Editing a nanobody against a bacterial VOC domain protein

The surface this nanobody covers is mostly helical, with a little neighbouring loop and strand, and it mixes charged side chains with a few nonpolar ones. It belongs to the target, a bacterial VOC domain-containing protein. Every structure and binding outcome here is a computer prediction, not a measurement.

Target sequence: MSDLGLTHIALEVTDIDKSIEFYQKYARMKIVHRRVDEKTQVDVAWISDLTRPFVIVLLKMPKIKGKLLPQSHLGVALESREMVDLYCQEASAEGLLIDGPNDWGFPVGYWAYLQDPDGHTLEISFGQMIKFTVEQSI

Starting nanobody sequence: EVQLVESGGGVVQPGGSLRLSCVASRIDLSDNILAWYRQTPGNQRDWLATIGTSGSTRYADSVKGRFTVSRDNAKNTVYLQMNSLRPEDTALYYCRDNGGSYWGQGTLVTVSS

Predicted complex (target, then binder):
């Protein structure tokens, strides 16, 4: 069995366990692979929501060189506007809410931007219907 | 499917305490993040507290210092210890795994003199 297409994005992080907790909480991710890379000695985790063969690769660095700022972000869908609101409440309590919730309607949806421990942007949303849009191109 | 069943609600006087339980099935609590929410009639649900996979905890300001979330992995159960209860804590209380899509029936807490 071999991979095809888009399989990952890599993020530099300073505290891999803290990053894992963030993406487990706000992006419903699980650890699917963990190692210390033999050539670079970098601590590495692969996390996935298990909905498709796609991972976020977390690379531990003492200092990161770039961030996903709000116009560059990862996006995840939640099942309802209520869940977006509830995640925003928790993120706000942790000082991690950048923007939202905002209601832009289809195809943008009901969305918010969260900041991960290293300043990478995660969008949470409802109502973008990405699966529907992609399926119209098959 | 994952199921989370809340219990332990009841009627209590102001200043009193209750411990709520959330029993999980078909998930391993050591691998899942759980959170407690509450809802008053006519209002949206409010987040209260989260317990992470490492046992780390976070609380909404409205309950910090009064409520404590904990877990017992042997019983696959998460608890919410509620102390110094106030009338405004009257609500239907729910637990939820972070990846779940469904709400249970909840457990009713009534704080009144």
């Amino acid at each position: 069995m071999s991979d095809l297409g888009l399989t990952h994005i890599a993020l530099e992080v300073t505290d891999i366990d803290k990053s894992i907790e963030f993406y487990q909480k706000y992006a419903r991710m699980k650890i699917v692979h963990r190692r210390v890379d033999e050539k670079t000695q970098v601590d590495v985790a692969w996390i996935s929501d298990l909905t498709r063969p796609f991972v976020i690769v977390l690379l531990k660095m003492p200092k990161i060189k770039g961030k996903l700022l709000p116009q560059s972000h990862l996006g995840v869908a939640l099942e309802s506007r209520e869940m977006v609101d509830l995640y925003c409440q928790e993120a706000s309590a942790e000082g991690l809410l950048i923007d939202g919730p905002n209601d832009w309607g289809f195809p943008v949806g009901y969305w918010a931007y969260l900041q991960d421990p290293d300043g990478h942007t995660l969008e949470i949303s409802f109502g973008q219907m990405i699966k529907f849009t992609v399926e119209q191109s098959i | 499917e994952v199921q989370l069943v809340e219990s332990g609600g009841g009627v209590v006087q102001p200043g009193g305490s209750l411990r709520l339980s959330c029993v999980a099935s078909r998930i391993d609590l050591s691998d899942n993040i759980l959170a407690w929410y509450r809802q008053t009639p006519g209002n949206q649900r409010d987040w209260l507290a989260t317990i992470g996979t490492s046992g780390s905890t976070r609380y909404a300001d409205s309950v910090k210092g009064r409520f404590t979330v904990s877990r017992d992995n042997a019983k696959n159960t998460v608890y919410l210890q509620m102390n110094s209860l106030r009338p405004e804590d009257t609500a239907l209380y729910y637990c939820r795994d972070n990846g779940g899509s469904y709400w249970g029936q909840g457990t009713l807490v009534t704080v009144s003199s």

Residues are numbered sequentially along each chain, without an antibody numbering scheme. The binder meets the target with its framework and its three variable loops, CDR1, CDR2 and CDR3. Each design makes one edit to the template, the best design so far, and is compared with it.

Is the effect of G100R, in CDR3, on affinity positive, negative or null? The predicted effect is negative. The binder's G100 only grazes the target's R28 and E79, and with arginine there the complex has no reliable placement. Arginine could in principle pair with E79, but repulsion from R28 or the loss of glycine's flexibility may matter more. The starting design remains the template.

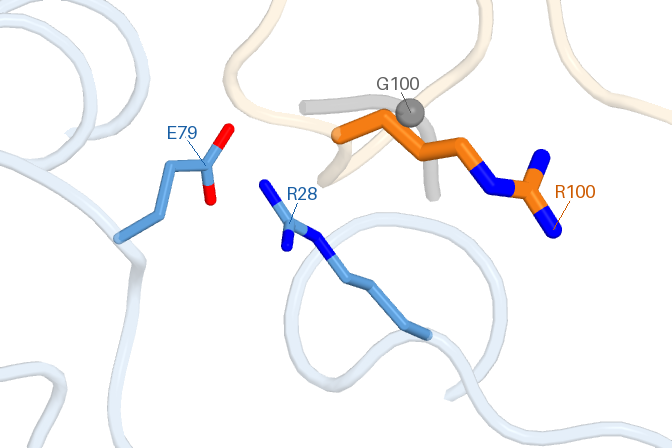
G100R laid onto the earlier design's pose near R28 and E79, with the old side chain gray, the new one orange and target residues blue. These views use one predicted model apiece and draw its polar contacts as dashes; the description keeps to bonds found in a majority of the models.

Does binding rise after N98T, also in CDR3? Yes, it is predicted to rise greatly. The binder's N98 hydrogen-bonds to the backbone of the target's Q24 and K25, rests against K25, and bonds with R28 and Y87. Threonine keeps only the hydrogen bond from its backbone to R28. Elsewhere, the binder's D46 gains a hydrogen bond to the target's Q89, while the binder's T53 loses its bond to Q24. The thinner contacts do not explain the gain, though a compact, branched residue may seat the loop better. N98T enters the template.

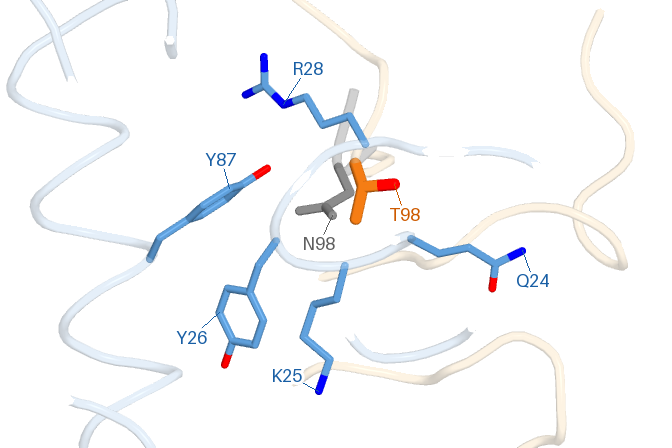
N98T beside the target's Q24, K25, Y26, R28 and Y87.

Is there any binding benefit from T50S in CDR2? None, as it is predicted to be a major liability. The binder's T50 both hydrogen-bonds to the target's E90 and presses against it. Serine keeps the bond but loses the packing, which suggests that threonine's methyl group helps fill the interface. T50 stays.

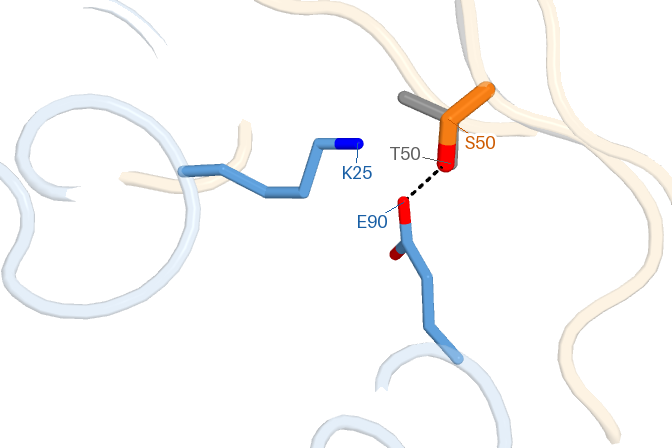
T50S with the target's K25 and E90.

Could S101N, in CDR3, cost the binder some of its grip? Yes, the modelled grip loosens. The binder's S101 lightly brushes the target's E79, whereas asparagine hydrogen-bonds to it and leans on the target's R28. The binder's R45 also gains a backbone hydrogen bond to the target's E82. However, the salt bridge from the binder's R96 to E79 disappears, so the new bonds may come at the price of a more valuable charge pair. The edit is dropped.

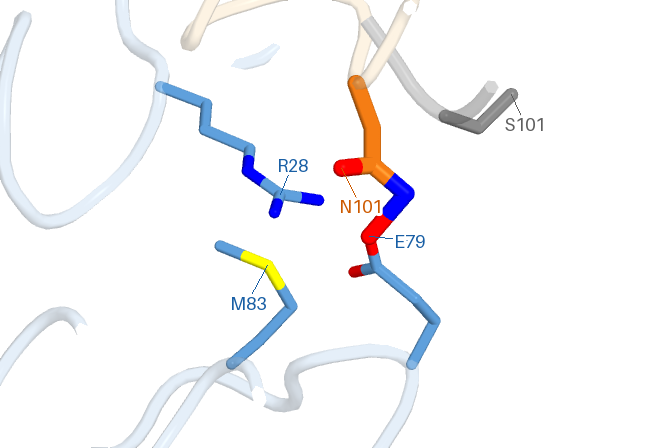
S101N among the target's R28, E79 and M83.

Is N32Y, in CDR1, likely to make the binder stickier? No, it is expected to be far less sticky. The binder's N32 hydrogen-bonds to K30 on a target strand, and the tyrosine design yields no trustworthy pose. The ring may be too bulky here, but there are no dependable new contacts to confirm that. N32 is kept.

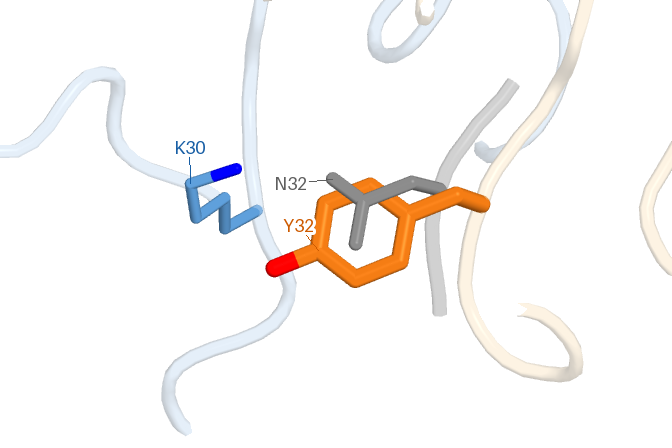
N32Y next to the target's K30.

How does S101D, in CDR3, look for binding? Poor, with predicted binding deteriorating sharply. The binder's serine just reaches the target's E79, and with aspartate the complex cannot be modelled with confidence. A negative charge beside that glutamate is a plausible cause. The template is unchanged.

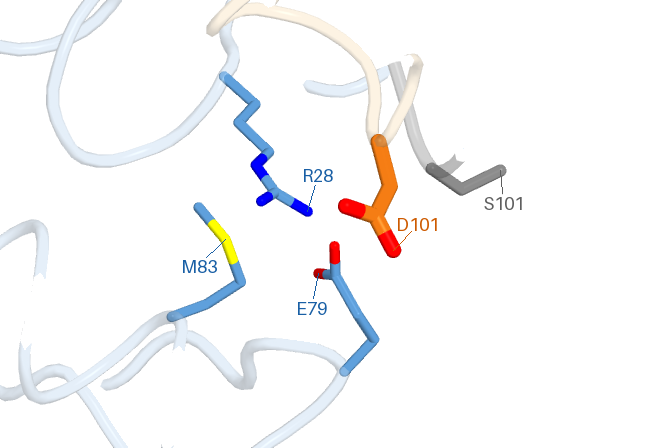
S101D laid onto the earlier design's pose, near the target's R28, E79 and M83.

Is the effect of R58Y, in CDR2, on affinity positive, negative or null? It is computed to be negative. The binder's R58 lies against the target's E94. Tyrosine preserves that packing and hydrogen-bonds to the target's E21, but the binder's S56 loses its own bond to E21. One donor thus replaces another, while a positive charge that probably suits this acidic patch is removed. R58 stays.

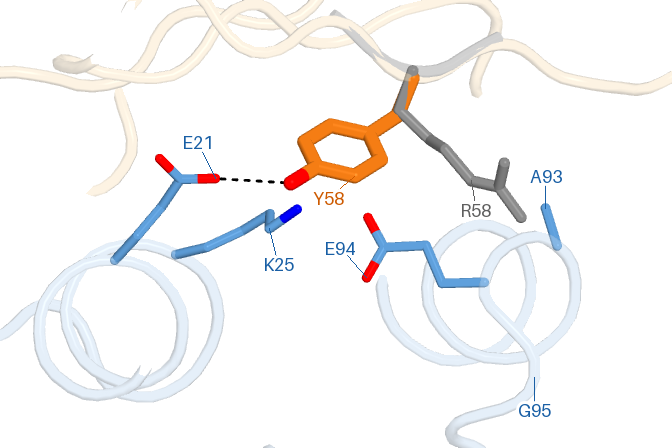
R58Y with the target's E21, K25, A93 and E94.

Does binding rise after D31L in CDR1? No, the prediction falls steeply. The binder's D31 makes only glancing contact with the target's K30, and the leucine design has no well-defined pose. So faint a contact explains little, although aspartate may attract the lysine from a distance or help shape the loop. The edit is discarded.

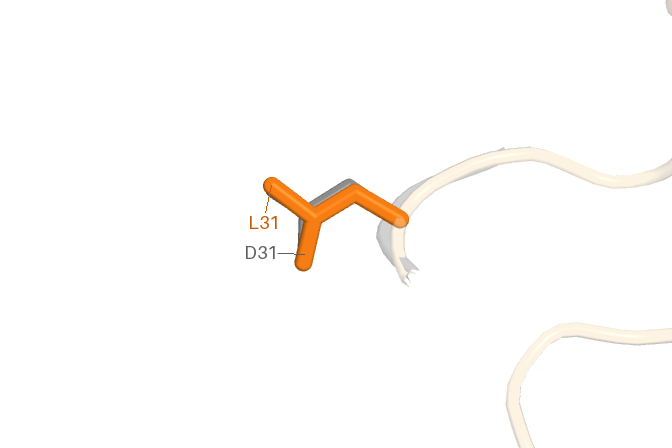
D31L laid onto the earlier design's pose, with no target residue close enough to be drawn.

Is there any binding benefit from R58H in CDR2? None, and the predicted harm is large. Where the binder's arginine rests on the target's E94, histidine leaves the whole placement uncertain. Histidine is shorter and mostly uncharged at neutral pH, so this result and the tyrosine one both suggest a preference for a long, positive side chain. The template keeps arginine.

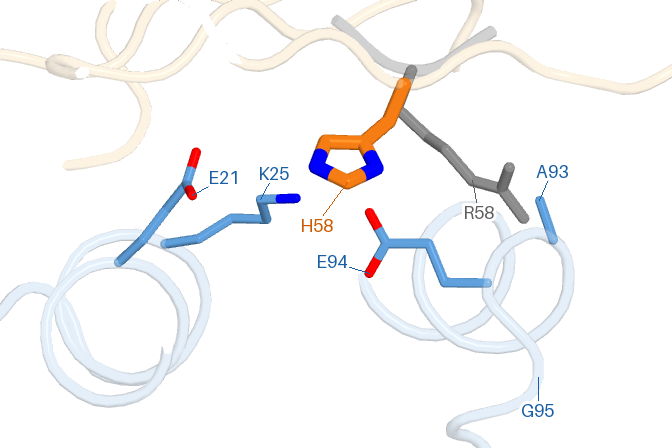
R58H with the target's E21, K25, A93 and E94.

Could T98V, in CDR3, cost the binder some of its grip? Yes, the computed grip loosens a great deal. The backbone hydrogen bond from the binder's T98 to the target's R28 gives way to one with Y87, and valine nestles against the target's K25 and Y87. The binder's Q44 also gains a hydrogen bond to the target's D85. Valine is nearly threonine's shape, with a methyl replacing the hydroxyl, so the hydroxyl seems to matter in these polar surroundings, although the contacts do not show how. T98 is retained.

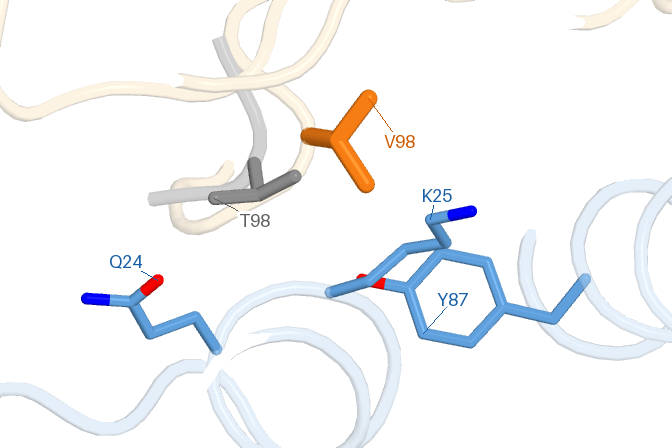
T98V beside the target's Q24, K25 and Y87.

Is I33L, in CDR1, likely to make the binder stickier? No, the prediction is for a much less sticky binder. Its I33 sits against the target's Q24 and K25, whose side chains offer nonpolar stems, but leucine produces no credible pose. The two residues are equal in size, so the likely issue is shape: isoleucine branches at the beta carbon, next to the backbone, and leucine branches farther out. I33 stays.

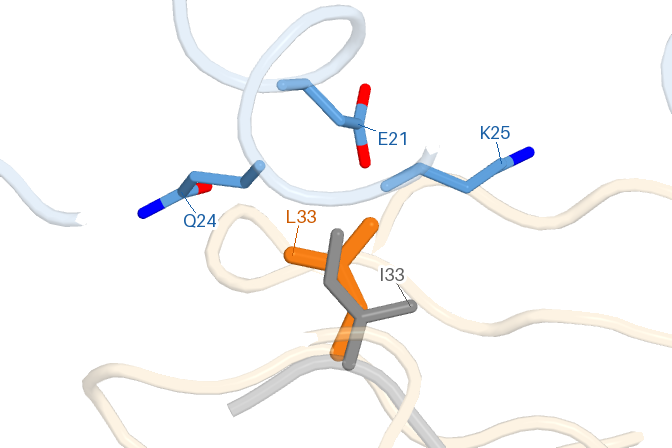
I33L near the target's E21, Q24 and K25.

How does T98D, in CDR3, look for binding? Poor, as modelled binding deteriorates badly. The binder's T98 bonds through its backbone to the target's R28, while the aspartate design finds no dependable placement. Despite the target's nearby K25, a charge may be costly to bury here. Alongside asparagine and valine, this suggests a site that prefers a residue at once branched at the beta carbon, polar and neutral. The edit is set aside.

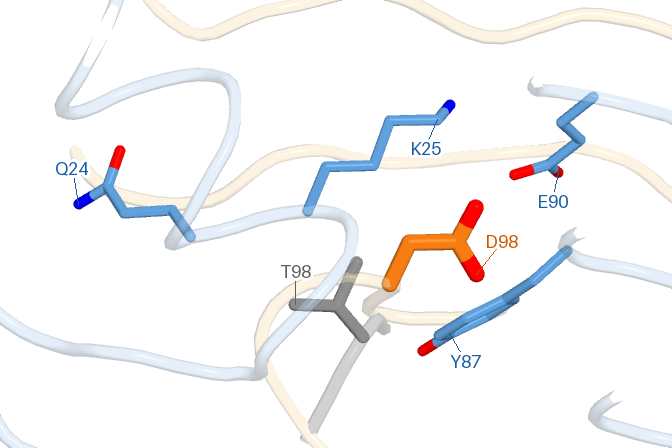
T98D with the target's Q24, K25, Y87 and E90.

Is the effect of S101T, in CDR3, on affinity positive, negative or null? The predicted effect is positive. The binder's serine scarcely meets the target's E79, but threonine packs against it. The added methyl seems to improve the fit without aspartate's charge or asparagine's disruption of the binder's R96 salt bridge. The binder's N32 loses its hydrogen bond to the target's K30, so that bond appears dispensable. S101T joins N98T in the template.

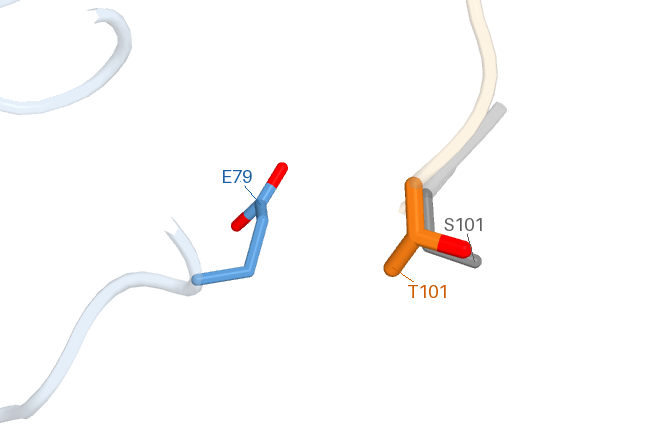
S101T next to the target's E79.

Does binding rise after T50I in CDR2? No, it is predicted to fall a long way. The binder's T50 packs and hydrogen-bonds with the target's E90, and the isoleucine design cannot be placed reliably. Isoleucine is larger and offers the carboxylate no hydroxyl. Together with the serine result, this implies that the position needs both threonine's hydroxyl and its modest bulk. T50 is kept.

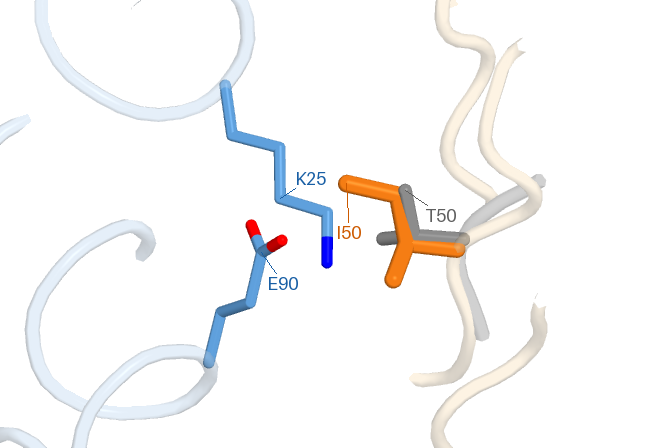
T50I with the target's K25 and E90.

Is there any binding benefit from G52Y in CDR2? Yes, a large predicted benefit. The binder's G52 hardly reaches the target's E21, whereas tyrosine lies against both E21 and K25. The binder's S54 takes over from its S56 in hydrogen-bonding to E21, and its framework W103 gains packing on the target's E82. The ring probably fills space that glycine leaves empty, covering the nonpolar stems of the charged residues. G52Y is carried forward.

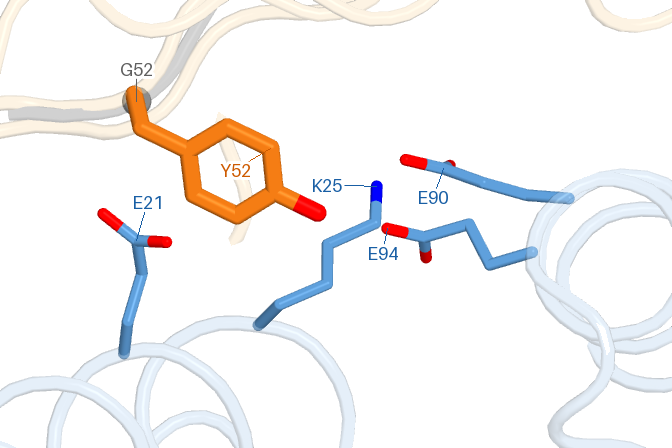
G52Y among the target's E21, K25, E90 and E94.

Could Y52I, in CDR2, cost the binder some of its grip? Yes, the predicted grip is much looser. Isoleucine still touches the target's E21 but lacks tyrosine's contact with K25. The binder also loses the S54 hydrogen bond to E21, the T98 packing on K25 and the W103 hydrogen bond to the target's E82, while its R45 gains a backbone bond to E82. Nonpolar bulk alone seems insufficient, and tyrosine's reach and flat ring may be what count. Y52 stays.

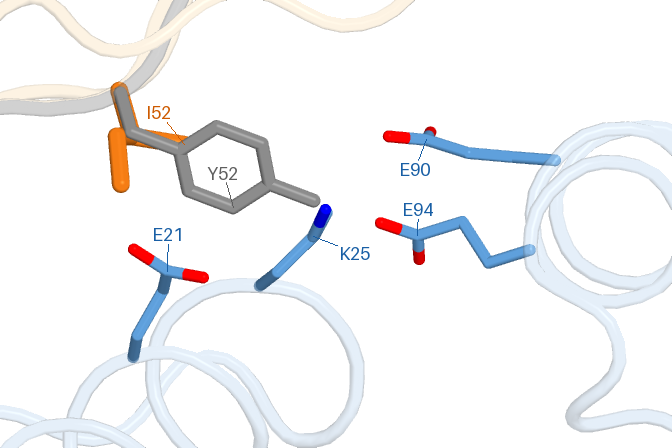
Y52I among the target's E21, K25, E90 and E94.

Is I33V, in CDR1, likely to make the binder stickier? No, predicted binding is about unchanged. Valine rests on the target's Q24 and K25 just as isoleucine does. Hydrogen bonds appear from the binder's D31 backbone, T53 and S56 to the target's K30, Q24 and E21 respectively, without a net gain. Valine shares the beta branch that leucine lacks, which supports the idea that shape matters here. The template keeps I33.

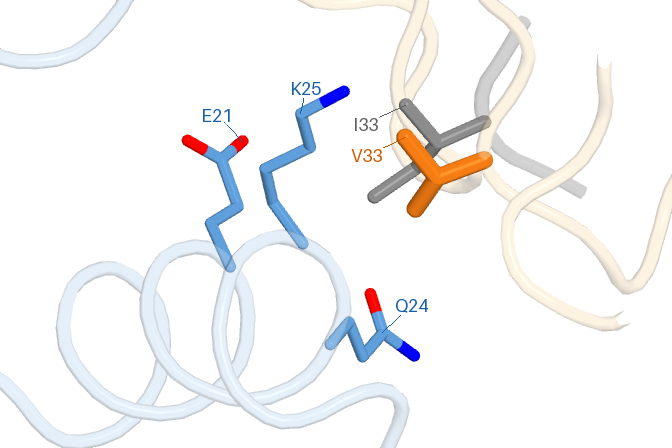
I33V near the target's E21, Q24 and K25.

The best design overall carries G52Y, N98T and S101T. It is predicted to bind far better than the starting nanobody, and its interface is modelled with confidence.

Final nanobody sequence: EVQLVESGGGVVQPGGSLRLSCVASRIDLSDNILAWYRQTPGNQRDWLATIYTSGSTRYADSVKGRFTVSRDNAKNTVYLQMNSLRPEDTALYYCRDTGGTYWGQGTLVTVSS

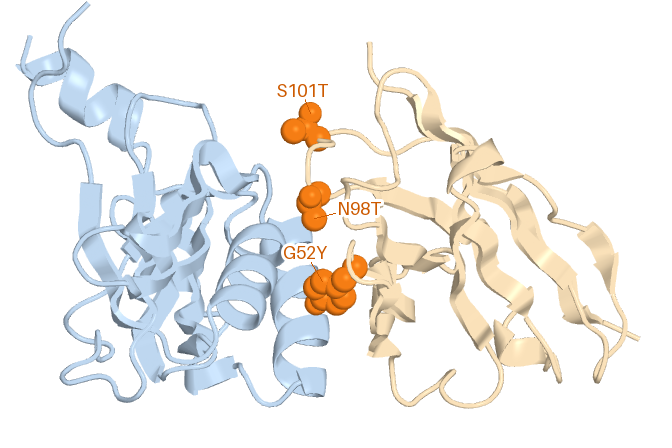
The whole final complex, with the target pale blue, the binder pale orange and the side chains that differ from the start as orange spheres.

Against the target helix bearing E21, Q24 and K25, the predictions favor tyrosine at binder position 52 and a beta-branched nonpolar residue, isoleucine or valine, at 33. They favor threonine at three binder positions: 50 against the target's E90, 98 beside K25 and R28, and 101 against E79. Arginine is preferred at binder position 58, where it forms a salt bridge with the target's E94 in the final model, and the bridge from the binder's R96 to E79 looks worth protecting. The binder's framework residues Y37, R45, D46, W47 and W103 cover the target helix from E82 to A93, though no edit tests them.

The predictions disfavor acidic residues at binder positions 98 and 101, arginine at 100, leucine at 31 or 33, tyrosine at 32 and isoleucine at 52. Even close relatives of threonine fare poorly where they are tried in its place. Overall, this target appears to reward a close fit of shape and polarity more than extra hydrogen bonds.